# Substitutions in an antibody Fv against a DUF1488 protein

An isoleucine in a target loop sat at the centre of this site, with antibody side chains gathered around both its hydrocarbon branch and its backbone. The target was a DUF1488 domain-containing protein from Burkholderiales. All structures and outcomes here were computational predictions about the interface, and none was measured.

Target: MMAIHFPRRPGVYTINTTVAFPAQLNGFDVICEIAVEAPQDHFGASSASGPNLVAAFEANRAMIEVIAREKLPQRAPAGRCVLESADF

Starting Fv: VH: QVQLQESGPGLVKPSETLSLTCTVSGYSITTEYAWNWIRQPFGKGLEWMGYINYLGLILFNPSLKNRVTISRDTSKNQFSLKLSSVTAADTAVYYCARATLYGILDYWGQGTTVTVSS VL: DIQMTQSPSSLSASVGDRVTITCRASQDLSGNLNWYQQKPGKAPKLLIYYADSLESGVPSRFSGSGSGTDYTFTISSLQPEDIATYFCQQSPDLPTTFGGGTKLEIK

Predicted starting complex, target first:
């Protein structure tokens, strides 16, 4: 059975203009990222500023983590789990 | 071991373009991280000028009013800064530096002094 | 832009003293605050990242703490080689911004 867990650490704005959040796949740490267009397109971010993108991420984190759970098995072996607007 | 080294002219005339290159050894600039330019006027604080990240995304400090161009030459493992229309206010030590995913500046070049004078 | 207010701007202390430097941010950083040491004529060097994590090879007398908008950097027992200017940096937003620096001197 695949075990996927999302620790409750705050999201962090990155040099890729994404919000990063932690995940664990079978006990191994994986960094997930959500691209800036997804919070703007789907979750009502008022601007592209780091704090506003983090706020939009946190307000919608439950749904974002549902999508990340679906994508992790396929994307984690490449070392990054990046979610884009098309994933929603 | 990762090393960053700035190079370029130390003296630039007013209204001309300041041009610097950072040569990176021990790590490929296309693998990871953001590759930054940061300057420090003498006796003053640090100012972030902009970066190019490993994916080729380029961002600039808006305070520099579109005078900044950043580029890279991946075959030489170098990234470069151009600052147009310089004045005496642009006299500073210029550093290149590497930033982690979270913006932490973990490796810095030694810095190069650029003086803007007639 | 996130404004960083660093204090004091300068500080004179004796070898063995406990030294404390503070940074206050204009908005919540959620721990994304880094500390740098810059010795005279040299580039800055990373000491502490993510508010309280010590960079590899940095002596344990250096530490950081804080959350939200208020962050503290401490040298537990000042050494002569700690003469430098210290800067904080916020990394959650662009442009990344630095505190004005604290020049530390030995009495």
């Amino acid at each position: 059975m695949m075990a996927i867990h999302f620790p409750r650490r705050p999201g962090v704005y990155t040099i890729n203009t994404t919000v990063a959040f932690p995940a664990q796949l079978n006990g191994f740490d994986v960094i997930c990222e959500i691209a800036v267009e997804a919070p703007q397109d789907h979750f009502g971010a008022s601007s592209a500023s780091g704090p506003n993108l983090v706020a939009a991420f946190e307000a919608n984190r439950a749904m974002i983590e549902v999508i990340a759970r679906e994508k992790l098995p396929q994307r984690a072996p490449a070392g990054r789990c990046v979610l884009e607007s098309a994933d929603f | 071991q990762v090393q960053l080294q700035e190079s370029g002219p130390g003296l630039v005339k007013p209204s001309e373009t300041l041009s610097l290159t950072c040569t990176v050894s021990g790590y490929s600039i296309t693998t990871e991280y953001a590759w930054n330019w940061i300057r420090q006027p003498f006796g003053k604080g640090l100012e972030w000028m902009g970066y190019i990240n490993y994916l080729g995304l380029i961002l600039f400090n808006p305070s520099l009013k579109n005078r900044v161009t950043i580029s890279r030459d991946t075959s030489k493992n170098q990234f470069s800064l151009k600052l147009s229309s310089v004045t005496a206010a642009d006299t500073a030590v210029y550093y290149c530096a590497r930033a982690t995913l979270y913006g932490i500046l973990d490796y810095w070049g030694q810095g190069t002094t650029v003086t803007v004078s007639s | 832009d996130i404004q960083m207010t660093q204090s004091p701007s300068s500080l004179s202390a004796s070898v063995g003293d406990r030294v404390t430097i503070t940074c206050r941010a204009s908005q919540d950083l959620s721990g994304n605050l880094n500390w740098y040491q810059q010795k005279p004529g040299k580039a800055p060097k990373l000491l502490i990242y993510y508010a309280d994590s010590l960079e590899s090879g940095v002596p344990s007398r250096f530490s950081g703490s804080g959350s939200g908008t208020d962050y503290t950097f401490t040298i537990s027992s000042l050494q002569p080689e700690d003469i430098a200017t210290y800067f904080c940096q916020q990394s959650p937003d662009l442009p990344t911004t630095f505190g004005g620096g604290t020049k530390l001197e030995i009495k």

Numbering runs sequentially along each chain. Antibody residues are marked heavy or light, and unmarked residues belong to the target.

That isoleucine, I15, lay against heavy A34 and heavy Y51, while its backbone hydrogen-bonded to heavy Y51, heavy N53 and heavy L101. CDR-H2 also engaged N16, CDR-H3 reached the strand residues V12, T14 and I31, and CDR-L3 met the helical G50 and P51. Each trial was compared with the template, the best design up to that point.

## Heavy T100K

Heavy T100, in CDR-H3, only grazed I15. The thing to know about T100K was that it greatly weakened the predicted interaction. No reliable pose emerged, and the substitution was dropped. A long, charged side chain may have had no room beside the hydrophobic I15.

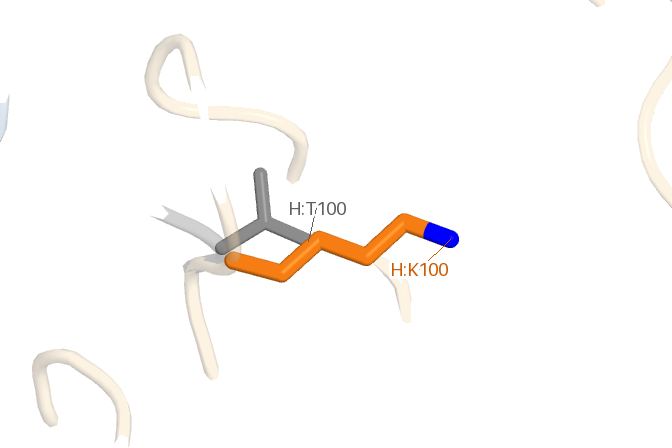
Heavy T100K laid onto the earlier pose, with the old side chain gray, the new one orange, and no target residue (blue in other close-ups) near enough to draw. These views use one predicted model apiece and draw its polar contacts as dashes; the text goes by what most predictions agree on, which may be fewer bonds.

## Light L94R

Light L94, in CDR-L3, had no lasting contact with the target. Once L94R was made, the binder was predicted to grip more tightly, and this became the template. The arginine lay against Y13. Its reach and positive charge may have suited the aromatic ring and nearby backbone.

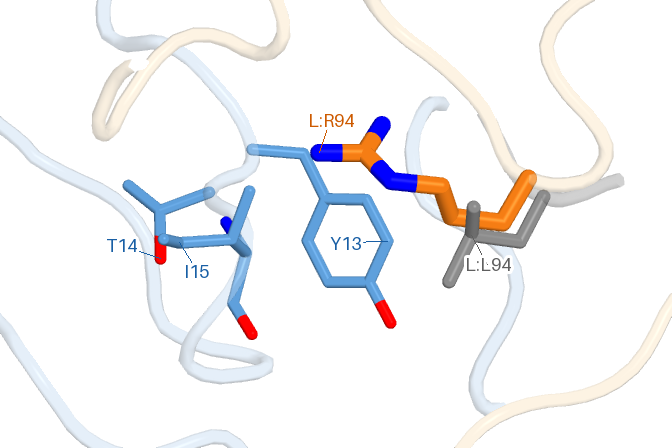
Light L94R with target Y13, T14 and I15.

## Heavy A34Y

Heavy A34, in CDR-H1, rested against I15. The computed verdict on A34Y was strongly destabilizing for binding, and alanine stayed. The complex could not be placed with confidence. A tyrosine ring probably filled space that I15 needed.

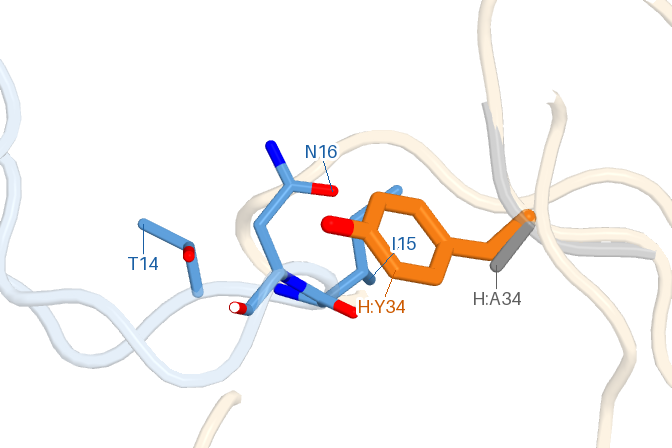
Heavy A34Y laid onto the earlier pose, with target T14, I15 and N16.

## Heavy T100N + light P92V

Heavy T100 brushed I15, and light P92 in CDR-L3 brushed Y13 and G50. Together the substitutions strengthened the predicted interaction, and both entered the template.

Heavy N100 remained marginal, while light V92 settled against P51, a plausible hydrophobic match. Light R94 gained a hydrogen bond to Y13, and heavy L57 lost contact with T17. Neither substitution was tried alone, so the credit could not be divided.

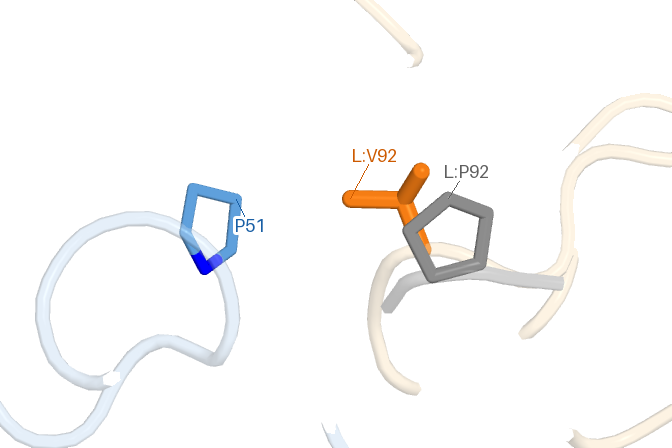
Light P92V with target P51.

## Heavy Y51L

Heavy Y51, in CDR-H2, lay against I15 and hydrogen-bonded to its backbone. With Y51L, the modelled grip was far looser, so tyrosine was kept.

Leucine scarcely reached I15. Heavy N53 also lost its bond to that backbone and heavy Y54 its packing against N16, although heavy L59 picked up T17. The tyrosine's ring and hydroxyl probably held the target loop in place for its neighbours.

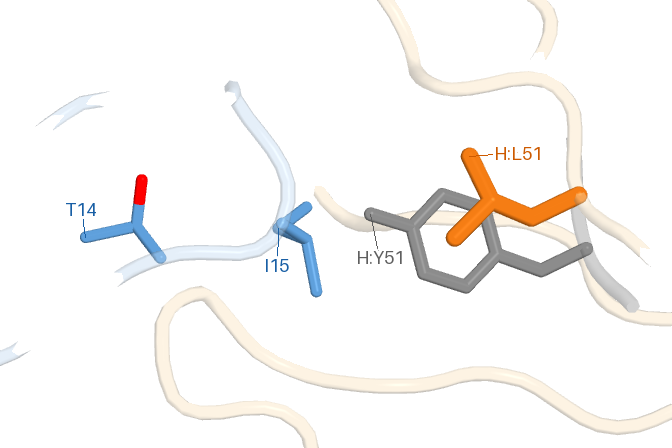
Heavy Y51L with target T14 and I15.

## Heavy N53Y + heavy L101I

Heavy N53 hydrogen-bonded to N16 and the I15 backbone. Heavy L101 touched T14 and E33 and paired its own backbone with that of I15. The verdict was a large predicted loss of binding, and neither substitution was kept.

No dependable pose was found. Replacing a small amide with a ring could have broken the hydrogen bonds, and isoleucine's branch near the backbone could have crowded the loop. The trial did not separate these possibilities.

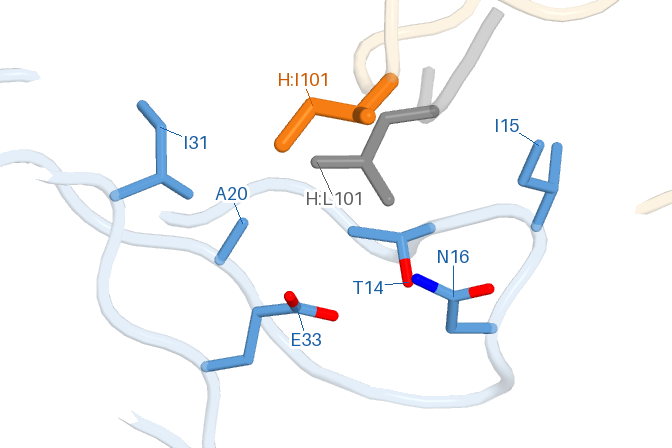
Heavy L101I with target T14, I15, N16, A20, I31 and E33.

## Heavy G103R

Heavy G103, in CDR-H3, made only glancing contact with I15. G103R left the predicted interaction about where it was, and the template stood.

The arginine hydrogen-bonded to the Y13 and T14 backbone and lay along Y13, T14 and I15. Meanwhile, light R94 lost its packing against Y13 and a bond to the T14 backbone. The arginines appeared to compete for the same patch.

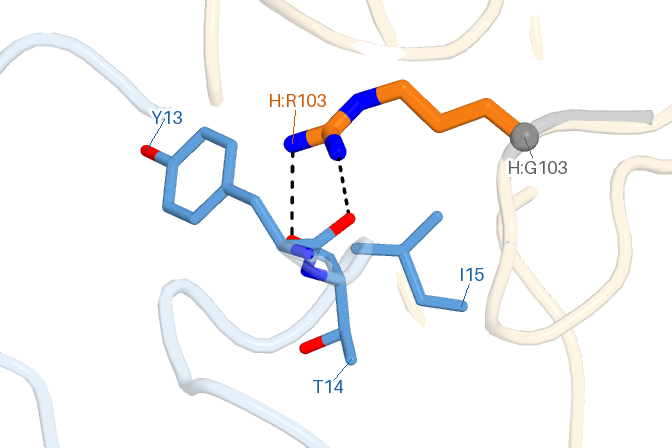
Heavy G103R with target Y13, T14 and I15.

## Heavy Y54T + light D93W

Heavy Y54 rested on N16 and hydrogen-bonded to N16 and R80. Light D93 touched S49 and P51 and hydrogen-bonded to the G50 backbone. Once both were replaced, the expected grip was much weaker, and the pair was discarded.

The prediction gave no trustworthy pose. Threonine lacked tyrosine's reach, and tryptophan lacked a carboxylate to accept a backbone hydrogen bond. Either or both could have been responsible.

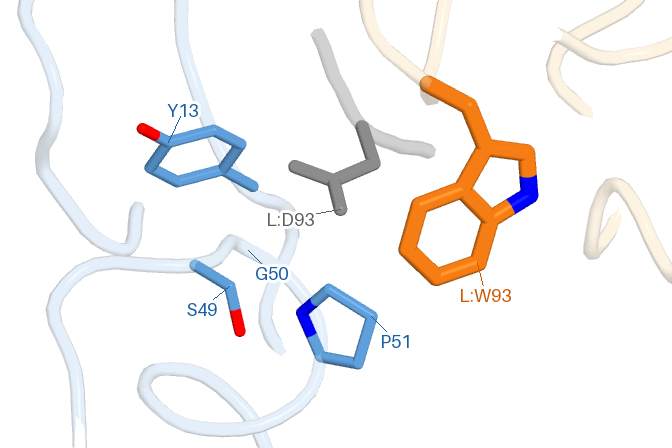
Light D93W with target Y13, S49, G50 and P51.

## Heavy L55K

Heavy L55, in CDR-H2, lay at the fringe of N16. L55K was computed to stabilize binding and joined the template.

The lysine itself hardly touched N16. Elsewhere, heavy E32 formed a salt bridge with R80, and heavy L101 gained contact with I31 and R80. The benefit may have come from a small shift in the pose, though the lysine's own contacts did not explain it.

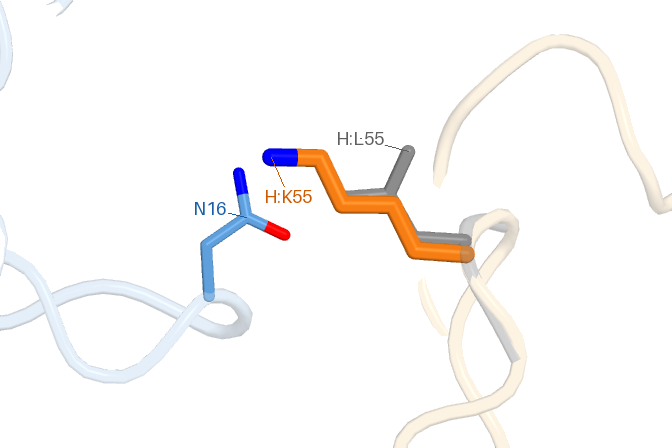
Heavy L55K with target N16.

## Heavy L101P

Heavy L101 now nestled against T14, I31 and R80 and kept its backbone bond to I15. L101P sharply weakened the predicted interaction and was rejected. No credible pose remained. Proline has no backbone NH and restricts loop shape, so it probably disrupted the pairing with I15 as well as removing leucine's reach.

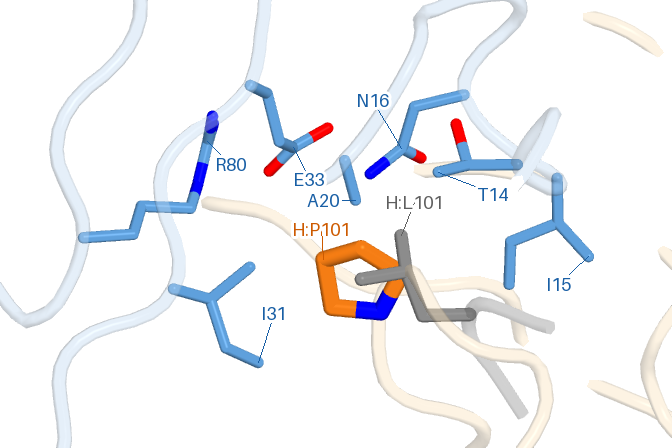
Heavy L101P with target T14, I15, N16, A20, I31, E33 and R80.

## Heavy L101W

This trial replaced the same leucine, lying among T14, I31 and R80. With L101W in place, the binder was predicted to hold far more loosely, and the template was unchanged.

Tryptophan preserved those contacts and the backbone bond, and added A20 and E33. Heavy Y54 gained contact with I15, but light V92 left P51. The ring may have been too bulky to fit without disturbing the rest of the interface.

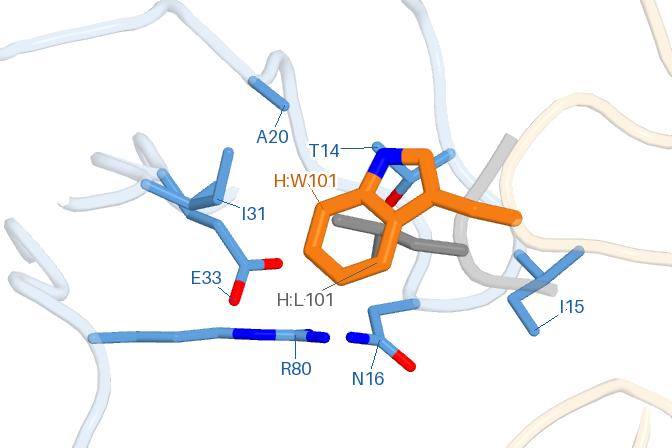
Heavy L101W with target T14, I15, N16, A20, I31, E33 and R80.

## Light R94Y

Light R94 lay against Y13 and hydrogen-bonded to it and to the T14 backbone. R94Y was destabilizing for modelled binding, so arginine stayed.

Tyrosine still touched Y13 but made neither hydrogen bond, and light D93 lost S49. Packing alone seemed insufficient here, and the lost charge may have mattered.

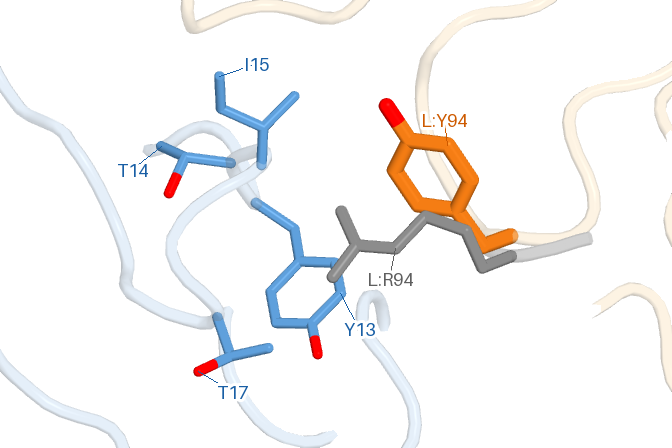
Light R94Y with target Y13, T14, I15 and T17.

## Light R94K

Light R94, with its hold on Y13 and the T14 backbone, was changed again. R94K made little difference to the predicted interaction and was not adopted.

Lysine only skimmed Y13 and T14. That it matched arginine anyway suggested that positive charge counted for more than those particular hydrogen bonds.

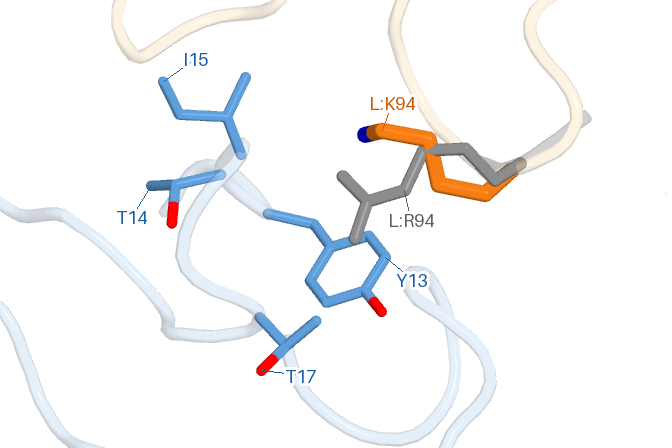
Light R94K with target Y13, T14, I15 and T17.

## Heavy Y51N + heavy Y102L

Heavy Y51 engaged the side chain and backbone of I15, and heavy Y102 in CDR-H3 covered V12. After both substitutions, the computed grip was far weaker, and both tyrosines were retained.

The pose became too uncertain to read. The earlier Y51L result made the loss of heavy Y51 a plausible cause, but the effect of Y102L alone remained unknown.

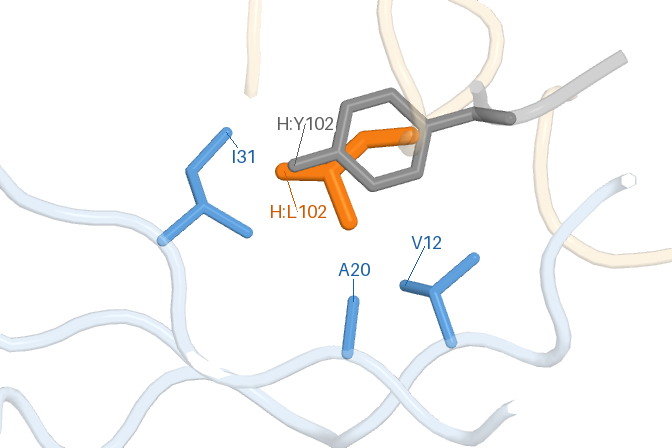
Heavy Y102L with target V12, A20 and I31.

## Heavy L101V

Heavy L101 spanned T14, I31 and R80. The predicted verdict on L101V was heavily destabilizing, and it was set aside. Valine kept T14 and the backbone bond to I15 but lost I31 and R80. It was hydrophobic but probably too short.

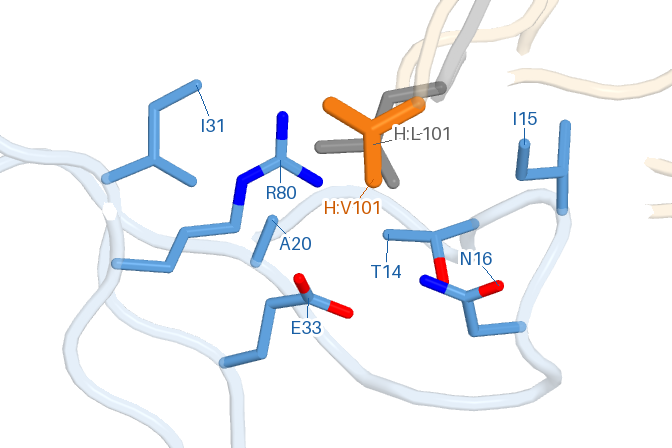
Heavy L101V with target T14, I15, N16, A20, I31, E33 and R80.

## Heavy L101S

Serine was also tried in place of the leucine touching T14, I31 and R80. L101S greatly weakened the modelled interaction, and leucine remained.

The backbone bond to I15 survived, but all of the side chain's packing vanished. A new contact between heavy Y54 and I15 did not compensate. Backbone pairing apparently needed a well-fitted hydrophobic side chain alongside it.

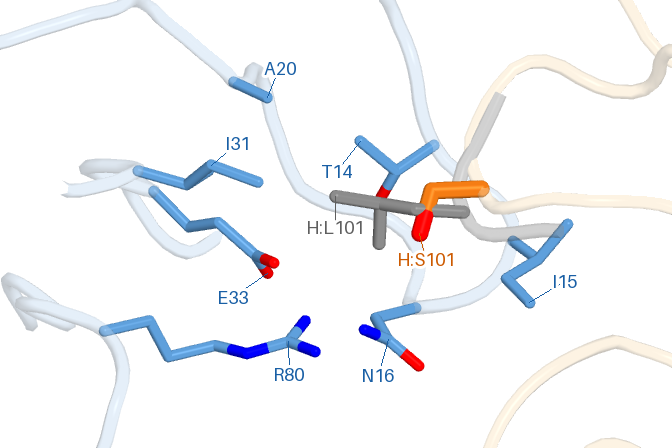
Heavy L101S with target T14, I15, N16, A20, I31, E33 and R80.

## Light N32L

Light N32, in CDR-L1, lightly touched V12. Once N32L was made, the binder was expected to grip about as tightly as the template, which was kept. Leucine did settle against V12, but this hydrophobic contact may have been too peripheral to matter.

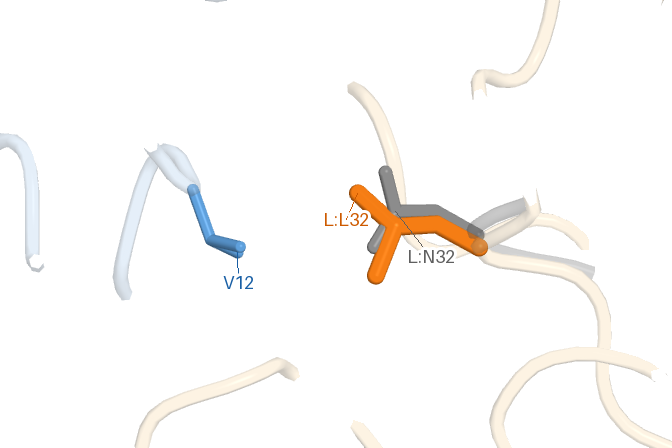
Light N32L with target V12.

## Heavy G103R + light R94S

Heavy G103 grazed I15, while light R94 engaged Y13 and the T14 backbone. The pair was roughly neutral for predicted binding and was not carried forward.

Heavy R103 hydrogen-bonded to the Y13 and T14 backbone and lay against Y13 and I15. Light S94 made only faint contact with Y13, and light D93 lost S49. Together with the trial of G103R alone, this suggested that an arginine from either chain could serve this patch.

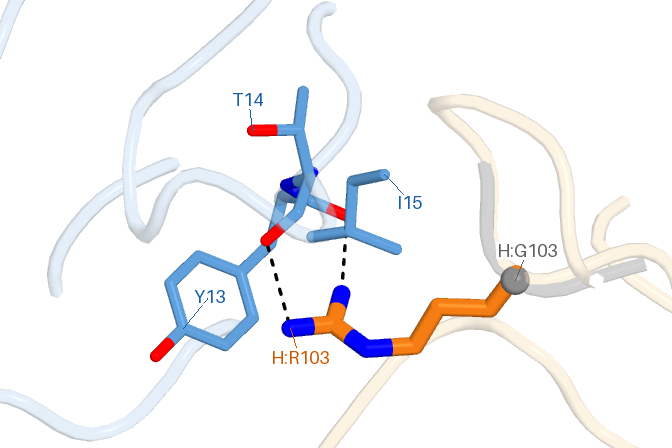
Heavy G103R with target Y13, T14 and I15.

## The final design

The best design combined light L94R + heavy T100N + light P92V + heavy L55K. Its modelled interface was confident, and it was predicted to bind far better than the starting Fv.

Final Fv: VH: QVQLQESGPGLVKPSETLSLTCTVSGYSITTEYAWNWIRQPFGKGLEWMGYINYKGLILFNPSLKNRVTISRDTSKNQFSLKLSSVTAADTAVYYCARANLYGILDYWGQGTTVTVSS VL: DIQMTQSPSSLSASVGDRVTITCRASQDLSGNLNWYQQKPGKAPKLLIYYADSLESGVPSRFSGSGSGTDYTFTISSLQPEDIATYFCQQSVDRPTTFGGGTKLEIK

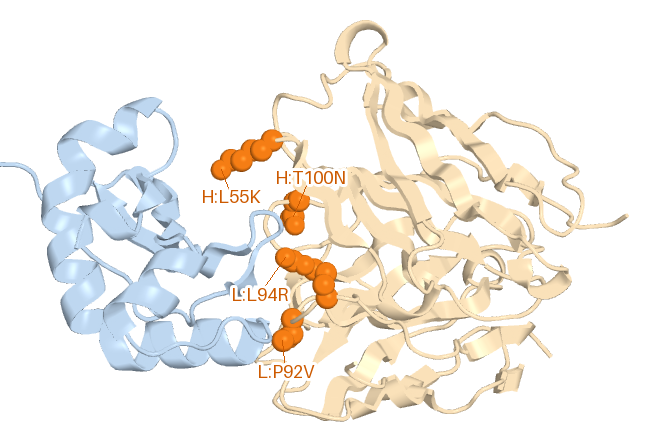
The final complex, with the target pale blue, the binder pale orange, and side chains that differ from the start as orange spheres.

## What this target wanted

The predictions favored a close fit around I15: a small side chain at heavy 34, tyrosine at heavy 51 for packing and a backbone hydrogen bond, and leucine at heavy 101. That leucine paired backbones with I15 while reaching T14, I31 and R80, and smaller, larger and proline replacements all fared far worse.

Near Y13 and T14, the predictions favored a long, positively charged side chain. Arginine or lysine served at light 94, and arginine at heavy 103 could apparently stand in, though having both arginines added nothing.

Heavy N53 and heavy Y54 at N16, heavy Y102 at V12, and light D93 at G50 looked worth preserving, although each was changed only as part of a pair. Heavy N100 and light V92 were favored together. Heavy K55 seemed to help indirectly, accompanied by the salt bridge from heavy E32 to R80.

The predictions argued against bulk at heavy 34, lysine at heavy 100, and losing the tyrosine at heavy 51. Extra contacts were a poor guide on their own, since they could add nothing or come with a much weaker predicted grip.